Mutations in a nanobody against a STAS domain-containing protein

Target, a STAS domain-containing protein: MNIVTVIDGTSAHITPYGDIDFDTLPPLRAAADALPAHVTALVWDLNHTAFMDTAGLHLLFAPRPPGGPNRRTTVTGLCSQPLRLLFLAADLHPAVFDLTRLFPDTPPTGLQQTAPEGP

Starting nanobody binder, numbered sequentially: QVQLQESGGGLVQAGGSLRLSCAASGNTDFIYNMGWYRQAPGKERELVASITSRRRANYADSVKGRFTISRDNAKNTVYLQMNSLKPEDTAVYYCAALKVGPGPGYNGRYEFTRYWGQGTQVTVSS

This is the structural model for those sequences.
């Protein structure tokens, strides 16, 4: 499986090219585990993933390893099958598969709409 | 697109109760869930409670058994009933909604967008 990693400051984007399943999970986990300790934000870019099974749930909702860096994991580029799987998982086990954890958790500043990051 | 208006905050003594409301307006189609976050001074924001469109609720461990989230579909409103309040519950409480829609270019991909209310202060005195 082809996996592209781009690191910019404290943020990393990992883009798998292909399906996420039990065969592709180990190299994907290894790519995330290889990130430098200063990376605090990981984005899974699934724009080239048309299918994932429950291995995708393990990838996106993996617990932080003991002693590992505190890192926020988010996802983008979901097509309909991975999106449906996420909805199903969250509907069955909402405490385990909390979809709100998969998106940036930026505190509002009281004036926060979209302006602070403007052009 | 989506506007969220919180109400119901205020000052209450420890052991007391408050009920927060969050009314959604604008383009409310495809809101996957709504929920409440809180942020105390000097602390990071934390999830308090969320409820899906199918009314499946999730709670932070620190509020289980004391707080109850519910929704009124006719009013596009979610509520947070907060009982047995403690000084540690003092924070600004933010309503949040998670909406899904097609991504740029309509390439068969979907993006989640999170919308925030302006926040309502809850202060629990000892």
């Amino acid at each position: 499986m082809n996996i592209v990693t781009v690191i910019d400051g404290t943020s990393a984007h990992i883009t798998p090219y292909g399906d996420i399943d039990f065969d592709t999970l180990p190299p994907l986990r290894a790519a995330a585990d290889a990130l430098p300790a200063h990376v605090t934000a990981l984005v899974w870019d699934l724009n080239h993933t048309a299918f994932m099974d429950t291995a995708g749930l393990h990838l996106l909702f993996a617990p932080r390893p003991p002693g590992g860096p505190n890192r926020r994991t988010t996802v983008t580029g979901l097509c309909s099958q991975p999106l449906r799987l996420l909805f199903l998982a969250a509907d069955l086990h909402p405490a385990v598969f909390d979809l709100t954890r998969l998106f940036p958790d930026t505190p509002p500043t009281g004036l926060q709409q979209t302006a602070p990051e403007g052009p | 697109q989506v506007q969220l208006q919180e109400s119901g905050g205020g000052l209450v003594q420890a052991g007391g109760s408050l009920r927060l409301s969050c009314a959604a307006s604008g383009n409310t189609d495809f809101i996957y869930n709504m929920g409440w976050y809180r942020q105390a001074p000097g602390k990071e924001r934390e999830l308090v409670a969320s409820i899906t469109s199918r009314r499946r609720a999730n709670y932070a461990d620190s509020v289980k058994g004391r707080f109850t989230i519910s929704r009124d579909n006719a009013k596009n409103t979610v509520y947070l009933q907060m009982n047995s309040l403690k000084p540690e519950d003092t924070a600004v409480y933010y309503c949040a909604a998670l909406k899904v829609g097609p991504g740029p270019g309509y390439n068969g991909r979907y993006e989640f967008t999170r919308y925030w209310g302006q926040g309502t202060q809850v202060t629990v005195s000892s």

All structures and changes in binding were computed predictions, and none was checked by measurement.

1. The first design introduced p.Asn33Ser/p.Tyr110Ala into the binder's CDR1 and CDR3. The starting nanobody could not be placed reliably on the target, so the original contacts were unknown. The design ranked worse and was dropped. Its placement was also uncertain, leaving no structural explanation.

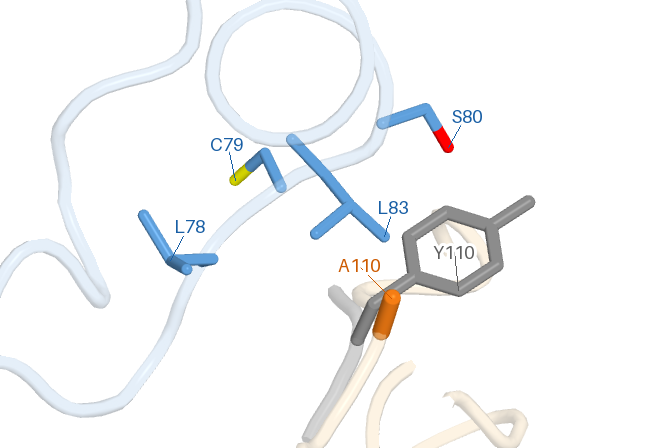
Binder p.Tyr110Ala near target Leu78, Cys79, Ser80 and Leu83, with the old side chain gray, the new one orange and target residues blue. Dashes in these pictures mark polar contacts in a single prediction; the text follows the consensus of the predictions, so the two can differ.

2. The starting nanobody next received p.Asn33His/p.Arg56Met/p.Arg109Leu/p.Phe112Tyr, which removed two positive charges, again at positions without assignable contacts. The result was inferior by the score, and the start remained the running best. No dependable binding geometry emerged to explain the decline.

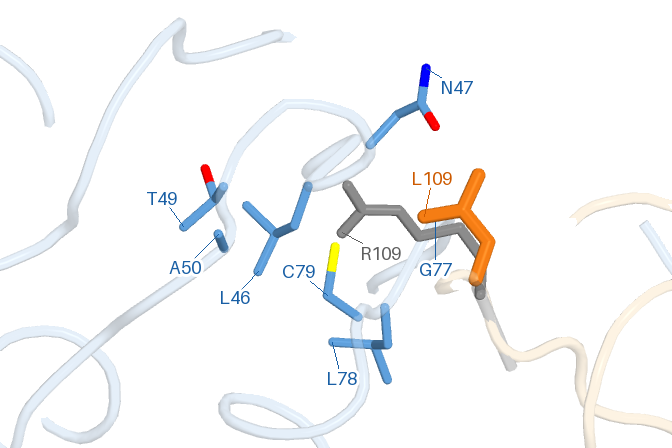
Binder p.Arg109Leu near target Asn47, Gly77, Leu78 and Cys79.

3. The single mutation p.Asn33Ile replaced the polar CDR1 residue, whose partners were unknown, with a branched hydrocarbon. It ranked better and became the running best. The complex could now be modelled with confidence, with Ile33 against target Leu99 and Thr100. A nonpolar side chain probably suited the leucine and the threonine's methyl group, helping to anchor the loop.

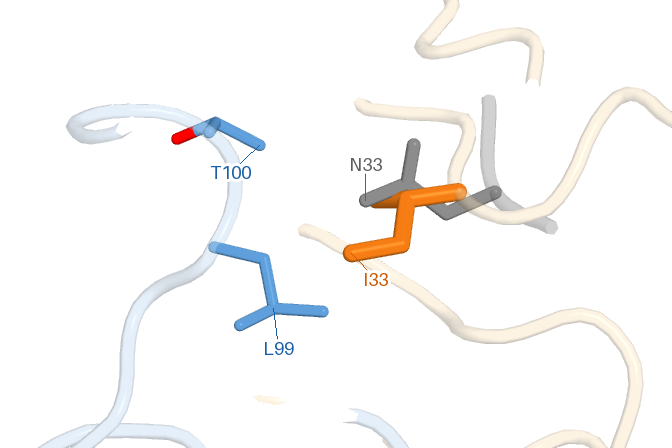
Binder p.Asn33Ile with target Leu99 and Thr100.

4. In CDR3, p.Tyr106Asn/p.Glu111Asp/p.Phe112Leu made three side chains smaller. Tyr106 had lacked a stable contact, Glu111 had hydrogen-bonded to target Thr76, and Phe112 had rested on target Leu78, Leu83, Phe87 and Phe103. The design was superior by the score and was carried forward. Asp111 kept the Thr76 bond, lay against that residue and added a bond to the target's Gly77 backbone, while Leu112 retained Phe87 and Phe103. Binder Tyr110 gained a backbone-to-backbone bond with Gly77 but lost target Cys79. The shorter acid may have fitted this strand end more closely, although the three mutations were not separated here.

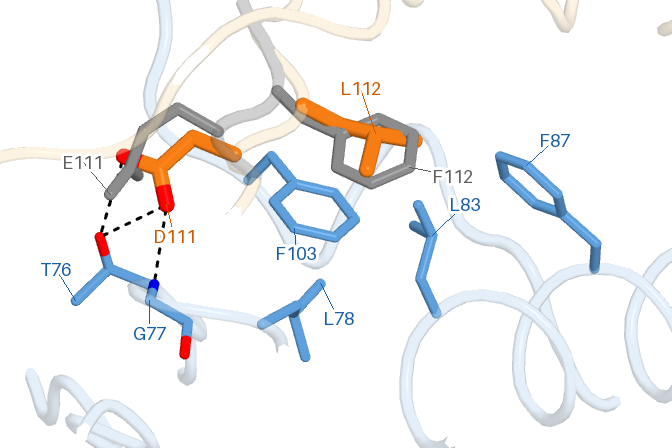
Binder p.Glu111Asp/p.Phe112Leu with target Thr76, Gly77, Leu78, Leu83, Phe87 and Phe103.

5. The pair p.Arg54Ala/p.Arg56Ala shortened two CDR2 arginines. Arg54 had only grazed target Asp91, and Arg56 had lain against it. This design ranked far better and became the running best. Both alanines touched Asp91, Ala56 also reached target Pro94, and binder Arg114 gained a hydrogen bond to the target's Phe103 backbone. Neither arginine had formed a salt bridge with Asp91, so their bulk probably brought little return, whereas methyl groups could settle against the helix end.

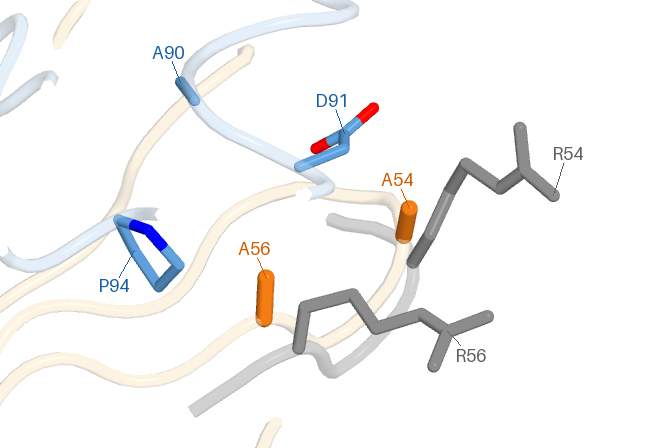
Binder p.Arg54Ala/p.Arg56Ala with target Ala90, Asp91 and Pro94.

6. The next design carried p.Pro104Ser/p.Thr113Tyr in CDR3. Pro104 had brushed target Asn47, Thr76 and Gly77, and Thr113 had had no consistent partner. The ranking was essentially unchanged, and neither mutation was kept. Neither new side chain engaged the target persistently, which may explain the lack of effect.

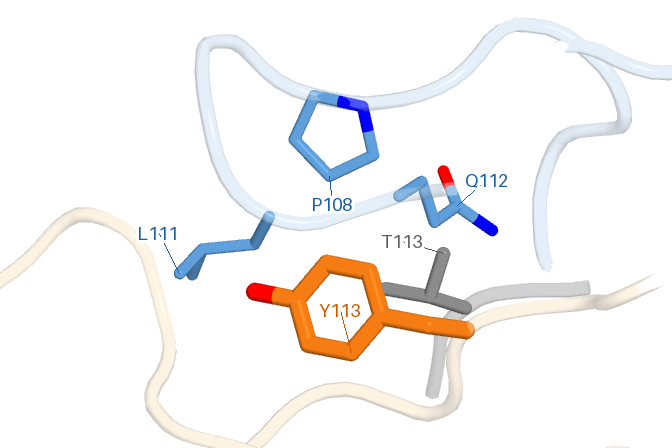
Binder p.Thr113Tyr near target Pro108, Leu111 and Gln112.

7. On its own, p.Asn107Gly removed a CDR3 side chain that had hydrogen-bonded to target Asn47. The design ranked about level with the running best and was not adopted. Gly107 made no lasting contact, and the binder shifted on the target. The lost bond was apparently dispensable, as can happen when water offers an equivalent partner.

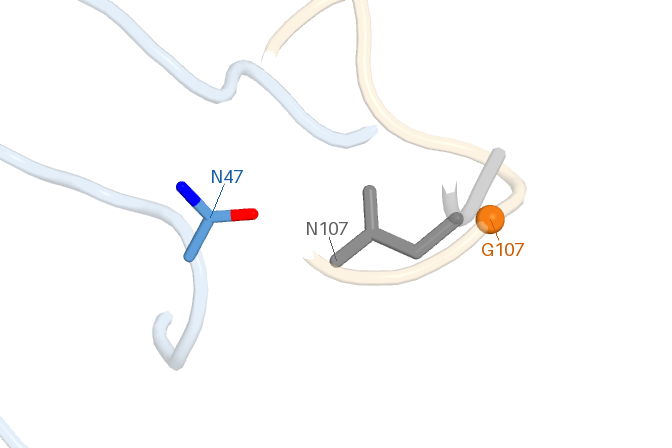
Binder p.Asn107Gly with target Asn47.

8. The combination p.Gly108Pro/p.Thr113Tyr altered two CDR3 residues that had made no stable target contact. It was comparable by the score, so the running best stood. Binder Pro108 skimmed target Cys79, and Tyr113 leaned on the target's own Pro108. These gains may have been offset elsewhere, since binder Asn107 lost its bond to target Asn47 and binder Arg114 its packing against target Thr100.

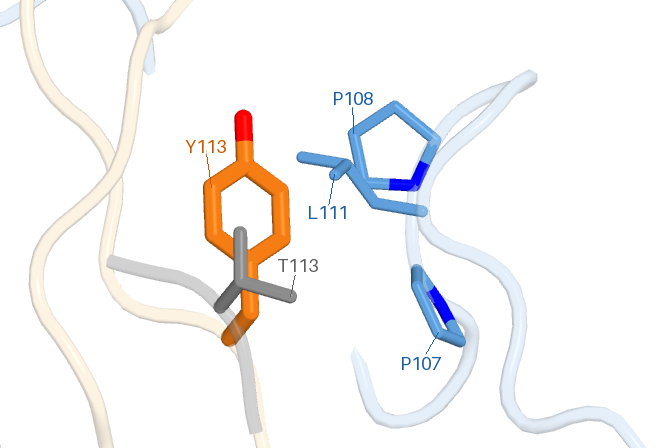
Binder p.Thr113Tyr with target Pro107, Pro108 and Leu111.

9. Each CDR received one mutation in p.Tyr32Phe/p.Ala57Asn/p.Leu112Met. Tyr32 had packed against target Phe87 and Leu99 and hydrogen-bonded to Asp91 and the Phe87 backbone. Ala57 had grazed target Pro94, and Leu112 had touched target Phe103. The design ranked worse and was discarded. Phe32 contacted target Phe87, Ala90, Asp91 and Leu99 but made neither hydrogen bond, while Asn57 and Met112 kept their predecessors' partners. Loss of the tyrosine hydroxyl was a plausible cause, though it was not tested alone.

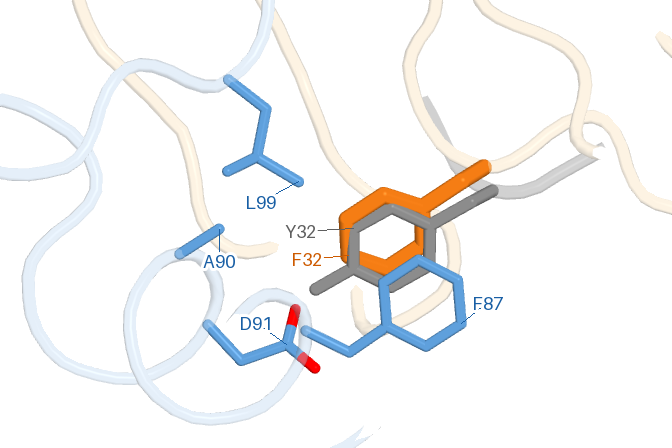
Binder p.Tyr32Phe with target Phe87, Ala90, Asp91 and Leu99.

10. CDR3 was then altered by p.Leu98Ala/p.Val100Pro/p.Arg109Lys. Leu98 had contacted target Phe103, and Val100 target Phe87. Arg109 had stretched across target Asn47, Gly77, Leu78 and Cys79, bonding to the Asn47 backbone. The design proved inferior by the score and was not kept. Ala98 lost contact, Pro100 met target Leu83 and Phe87, and Lys109 preserved the packing without the hydrogen bond. Losing either the arginine's hydrogen-bonding group or the leucine's nonpolar surface could have contributed.

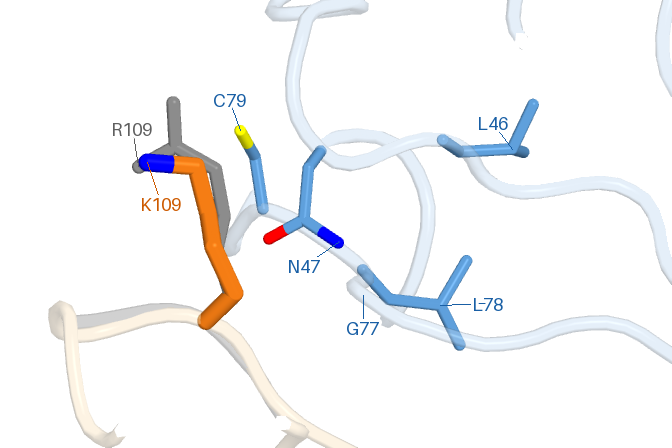
Binder p.Arg109Lys with target Leu46, Asn47, Gly77, Leu78 and Cys79.

11. In CDR2, p.Ser50Leu enlarged a residue that had made only glancing contact with target Thr100. It ranked worse, leaving the running best in place. Leu50 merely brushed target Asp98 and Thr100. Despite some gains elsewhere, binder Ala56 lost target Pro94, and binder Arg114 exchanged its bond to target Phe103 for a backbone bond to Thr106. A bulky nonpolar group beside these polar residues may have disturbed the surrounding fit.

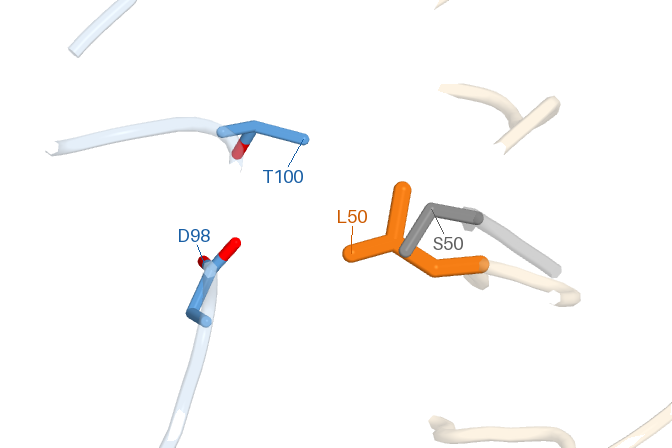
Binder p.Ser50Leu with target Asp98 and Thr100.

12. The reversion p.Asp111Glu added one methylene to the CDR3 acid that had bonded to target Thr76 and the Gly77 backbone. By the score it was inferior, and Asp111 was retained. Glu111 held no steady contact, and binder Asn107 and Arg114 lost hydrogen bonds, although Arg109 gained others. Because the charge was unchanged, length probably mattered. Glutamate had reached Thr76 in an earlier background, but only aspartate had engaged Gly77 as well.

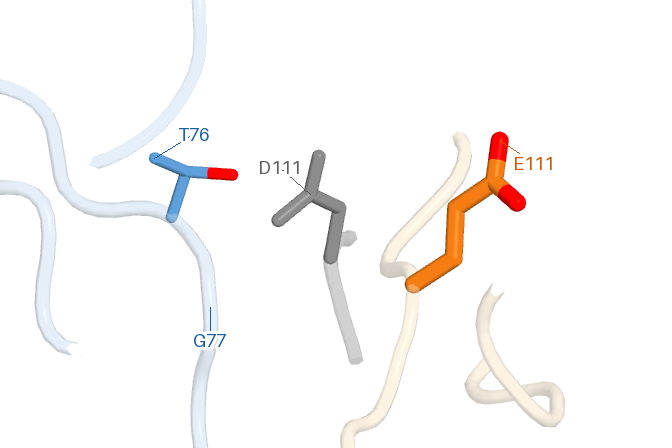
Binder p.Asp111Glu with target Thr76 and Gly77.

13. The set p.Arg55Gly/p.Asn107Gly/p.Gly108Pro/p.Thr113Tyr joined one CDR2 mutation to three previously tried in CDR3. Of the old residues, only Asn107 had held a stable contact, its bond to target Asn47. The design ranked better and became the running best. Tyr113 now lay against target Ala115 and Pro116, binder Pro108 grazed target Leu78 and Cys79, and neither glycine had a steady partner. Binder Pro102 also gained target Pro116, and binder Arg109 gained a bond to Asn47. The new glycine-proline pair may have reshaped CDR3 so that the aromatic ring could meet the target's tail. However, the CDR3 mutations had been neutral in smaller sets and p.Arg55Gly was never isolated, so none could be credited individually.

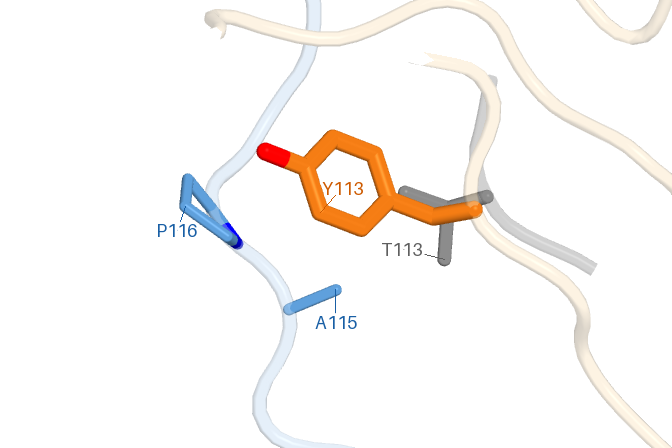
Binder p.Thr113Tyr with target Ala115 and Pro116.

14. The mutations p.Asn27Met/p.Leu112Glu replaced a CDR1 residue hydrogen-bonded to target Glu117 and a CDR3 residue resting on target Phe87 and Phe103. This design ranked far worse and was dropped. The binder could no longer be positioned reliably. Placing a carboxylate against two aromatic rings was probably costly, since they could not replace its water shell, though removing Asn27 may also have mattered.

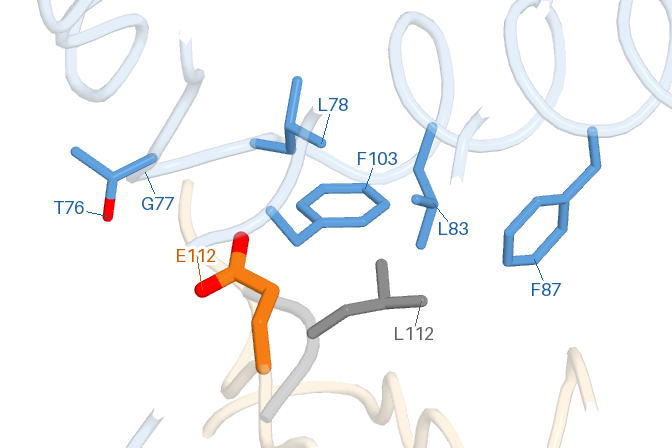
Binder p.Leu112Glu near target Leu78, Leu83, Phe87 and Phe103.

15. Another design carried p.Ile33Leu/p.Pro102Asn/p.Tyr113Lys. Ile33 had contacted target Leu99 and Thr100. Along the target's tail, binder Pro102 had covered Pro116, Glu117 and Gly118, and binder Tyr113 had met Ala115 and Pro116. The design was far inferior by the score and was not retained. Leu33 only skimmed Thr100, and Asn102 and Lys113 found no stable partners. The tail seemed to prefer rings to flexible polar side chains, and position 33 may have depended on isoleucine's shape as well as its hydrophobicity.

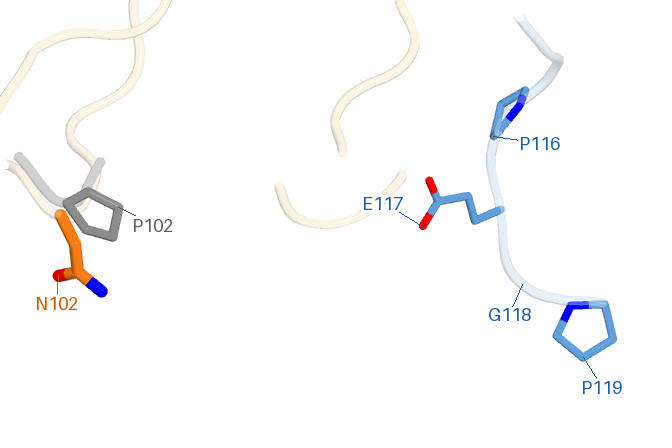
Binder p.Pro102Asn with target Pro116, Glu117, Gly118 and Pro119.

16. With p.Ile33Pro/p.Ala54Gly/p.Leu112Tyr, all three CDRs changed. Ile33 had touched target Leu99 and Thr100, Ala54 target Asp91, and Leu112 target Phe87 and Phe103. It ranked far worse, and the running best stood. Pro33 lost contact, Gly54 bonded to Asp91 through its backbone, and Tyr112 met target Leu83 and Phe103. The binder moved, and its Tyr32 lost the bonds to Phe87 and Asp91. Proline may have distorted CDR1 next to that tyrosine, although the other mutations could also have driven the shift.

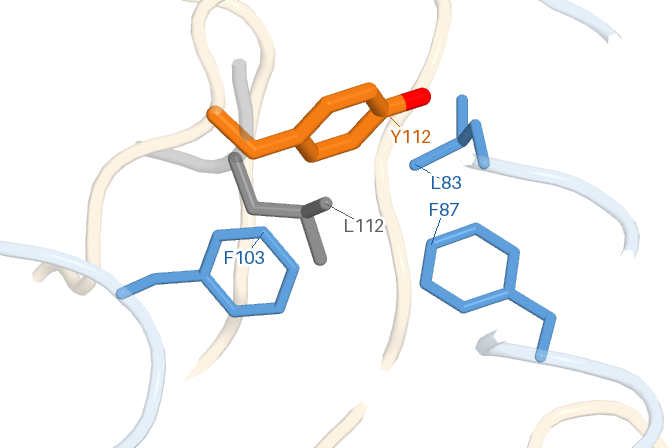
Binder p.Leu112Tyr with target Leu83, Phe87 and Phe103.

17. The running best then received p.Asn27Arg/p.Ala54Ile/p.Asn58Leu/p.Tyr110Ile. Asn27 had bonded to target Glu117, Ala54 had touched target Asp91, and Asn58 target Pro94 and Ala95. Tyr110 had packed against target Ser80, Leu83 and Pro119, with a backbone bond to Leu78. The design was far inferior by the score and was discarded. Arg27 formed no lasting contact despite its complementary charge, whereas Ile54 and Leu58 kept the old partners, Leu58 adding target Asp98. Ile110 retained only the backbone bond and Leu83. The binder shifted, and its Pro102 and Tyr113 lost target Pro116, suggesting that a looser fit to the tail contributed.

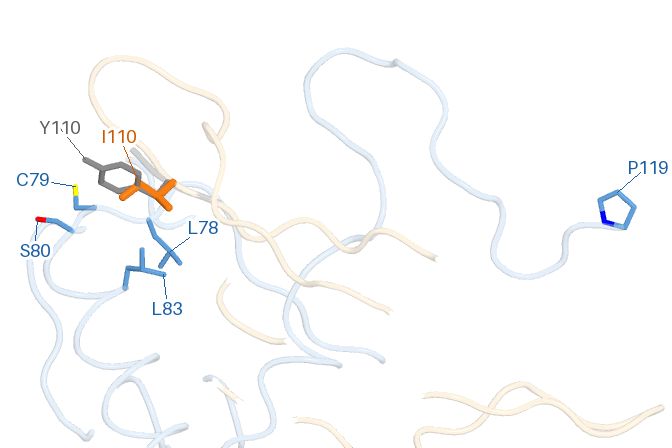
Binder p.Tyr110Ile with target Leu78, Cys79, Ser80, Leu83 and Pro119.

Design 13 was the best overall, combining its mutations with those of designs 3, 4 and 5. It ranked far better than the start and had a confidently predicted interface.

Final nanobody: QVQLQESGGGLVQAGGSLRLSCAASGNTDFIYIMGWYRQAPGKERELVASITSAGAANYADSVKGRFTISRDNAKNTVYLQMNSLKPEDTAVYYCAALKVGPGPGNGPRYDLYRYWGQGTQVTVSS

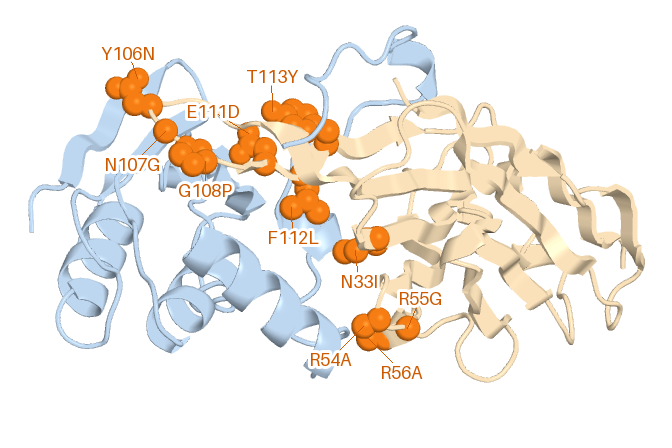
The final complex, with the target pale blue, the binder pale orange and side chains that differ from the start as orange spheres.

The predictions favored a binder that covered the target's hydrophobic Leu83, Phe87, Leu99 and Phe103, with hydrogen bonds around them. Single mutations gave the clearest support to a branched, nonpolar isoleucine at binder position 33, a short acid at 111 facing target Thr76 and Gly77, and serine over leucine at 50. Combined mutations pointed to alanines at 54 and 56, a hydroxyl-bearing tyrosine at 32, leucine at 112 and arginine at 109. Against the target's tail, they favored binder Asn27 and the rings of Pro102, Tyr110 and Tyr113. In the final model, binder Arg114 also formed a salt bridge with target Asp105, and framework Trp116 met target Thr106 and Pro108, though neither binder residue was varied.

The predictions disfavored lengthening the acid at binder position 111 and keeping both arginines at 54 and 56, despite the nearby target acid. With less certainty, because the mutations came in groups, they also disfavored charge at 112, proline at 33, loss of the hydroxyl at 32 and replacement of the rings facing the tail.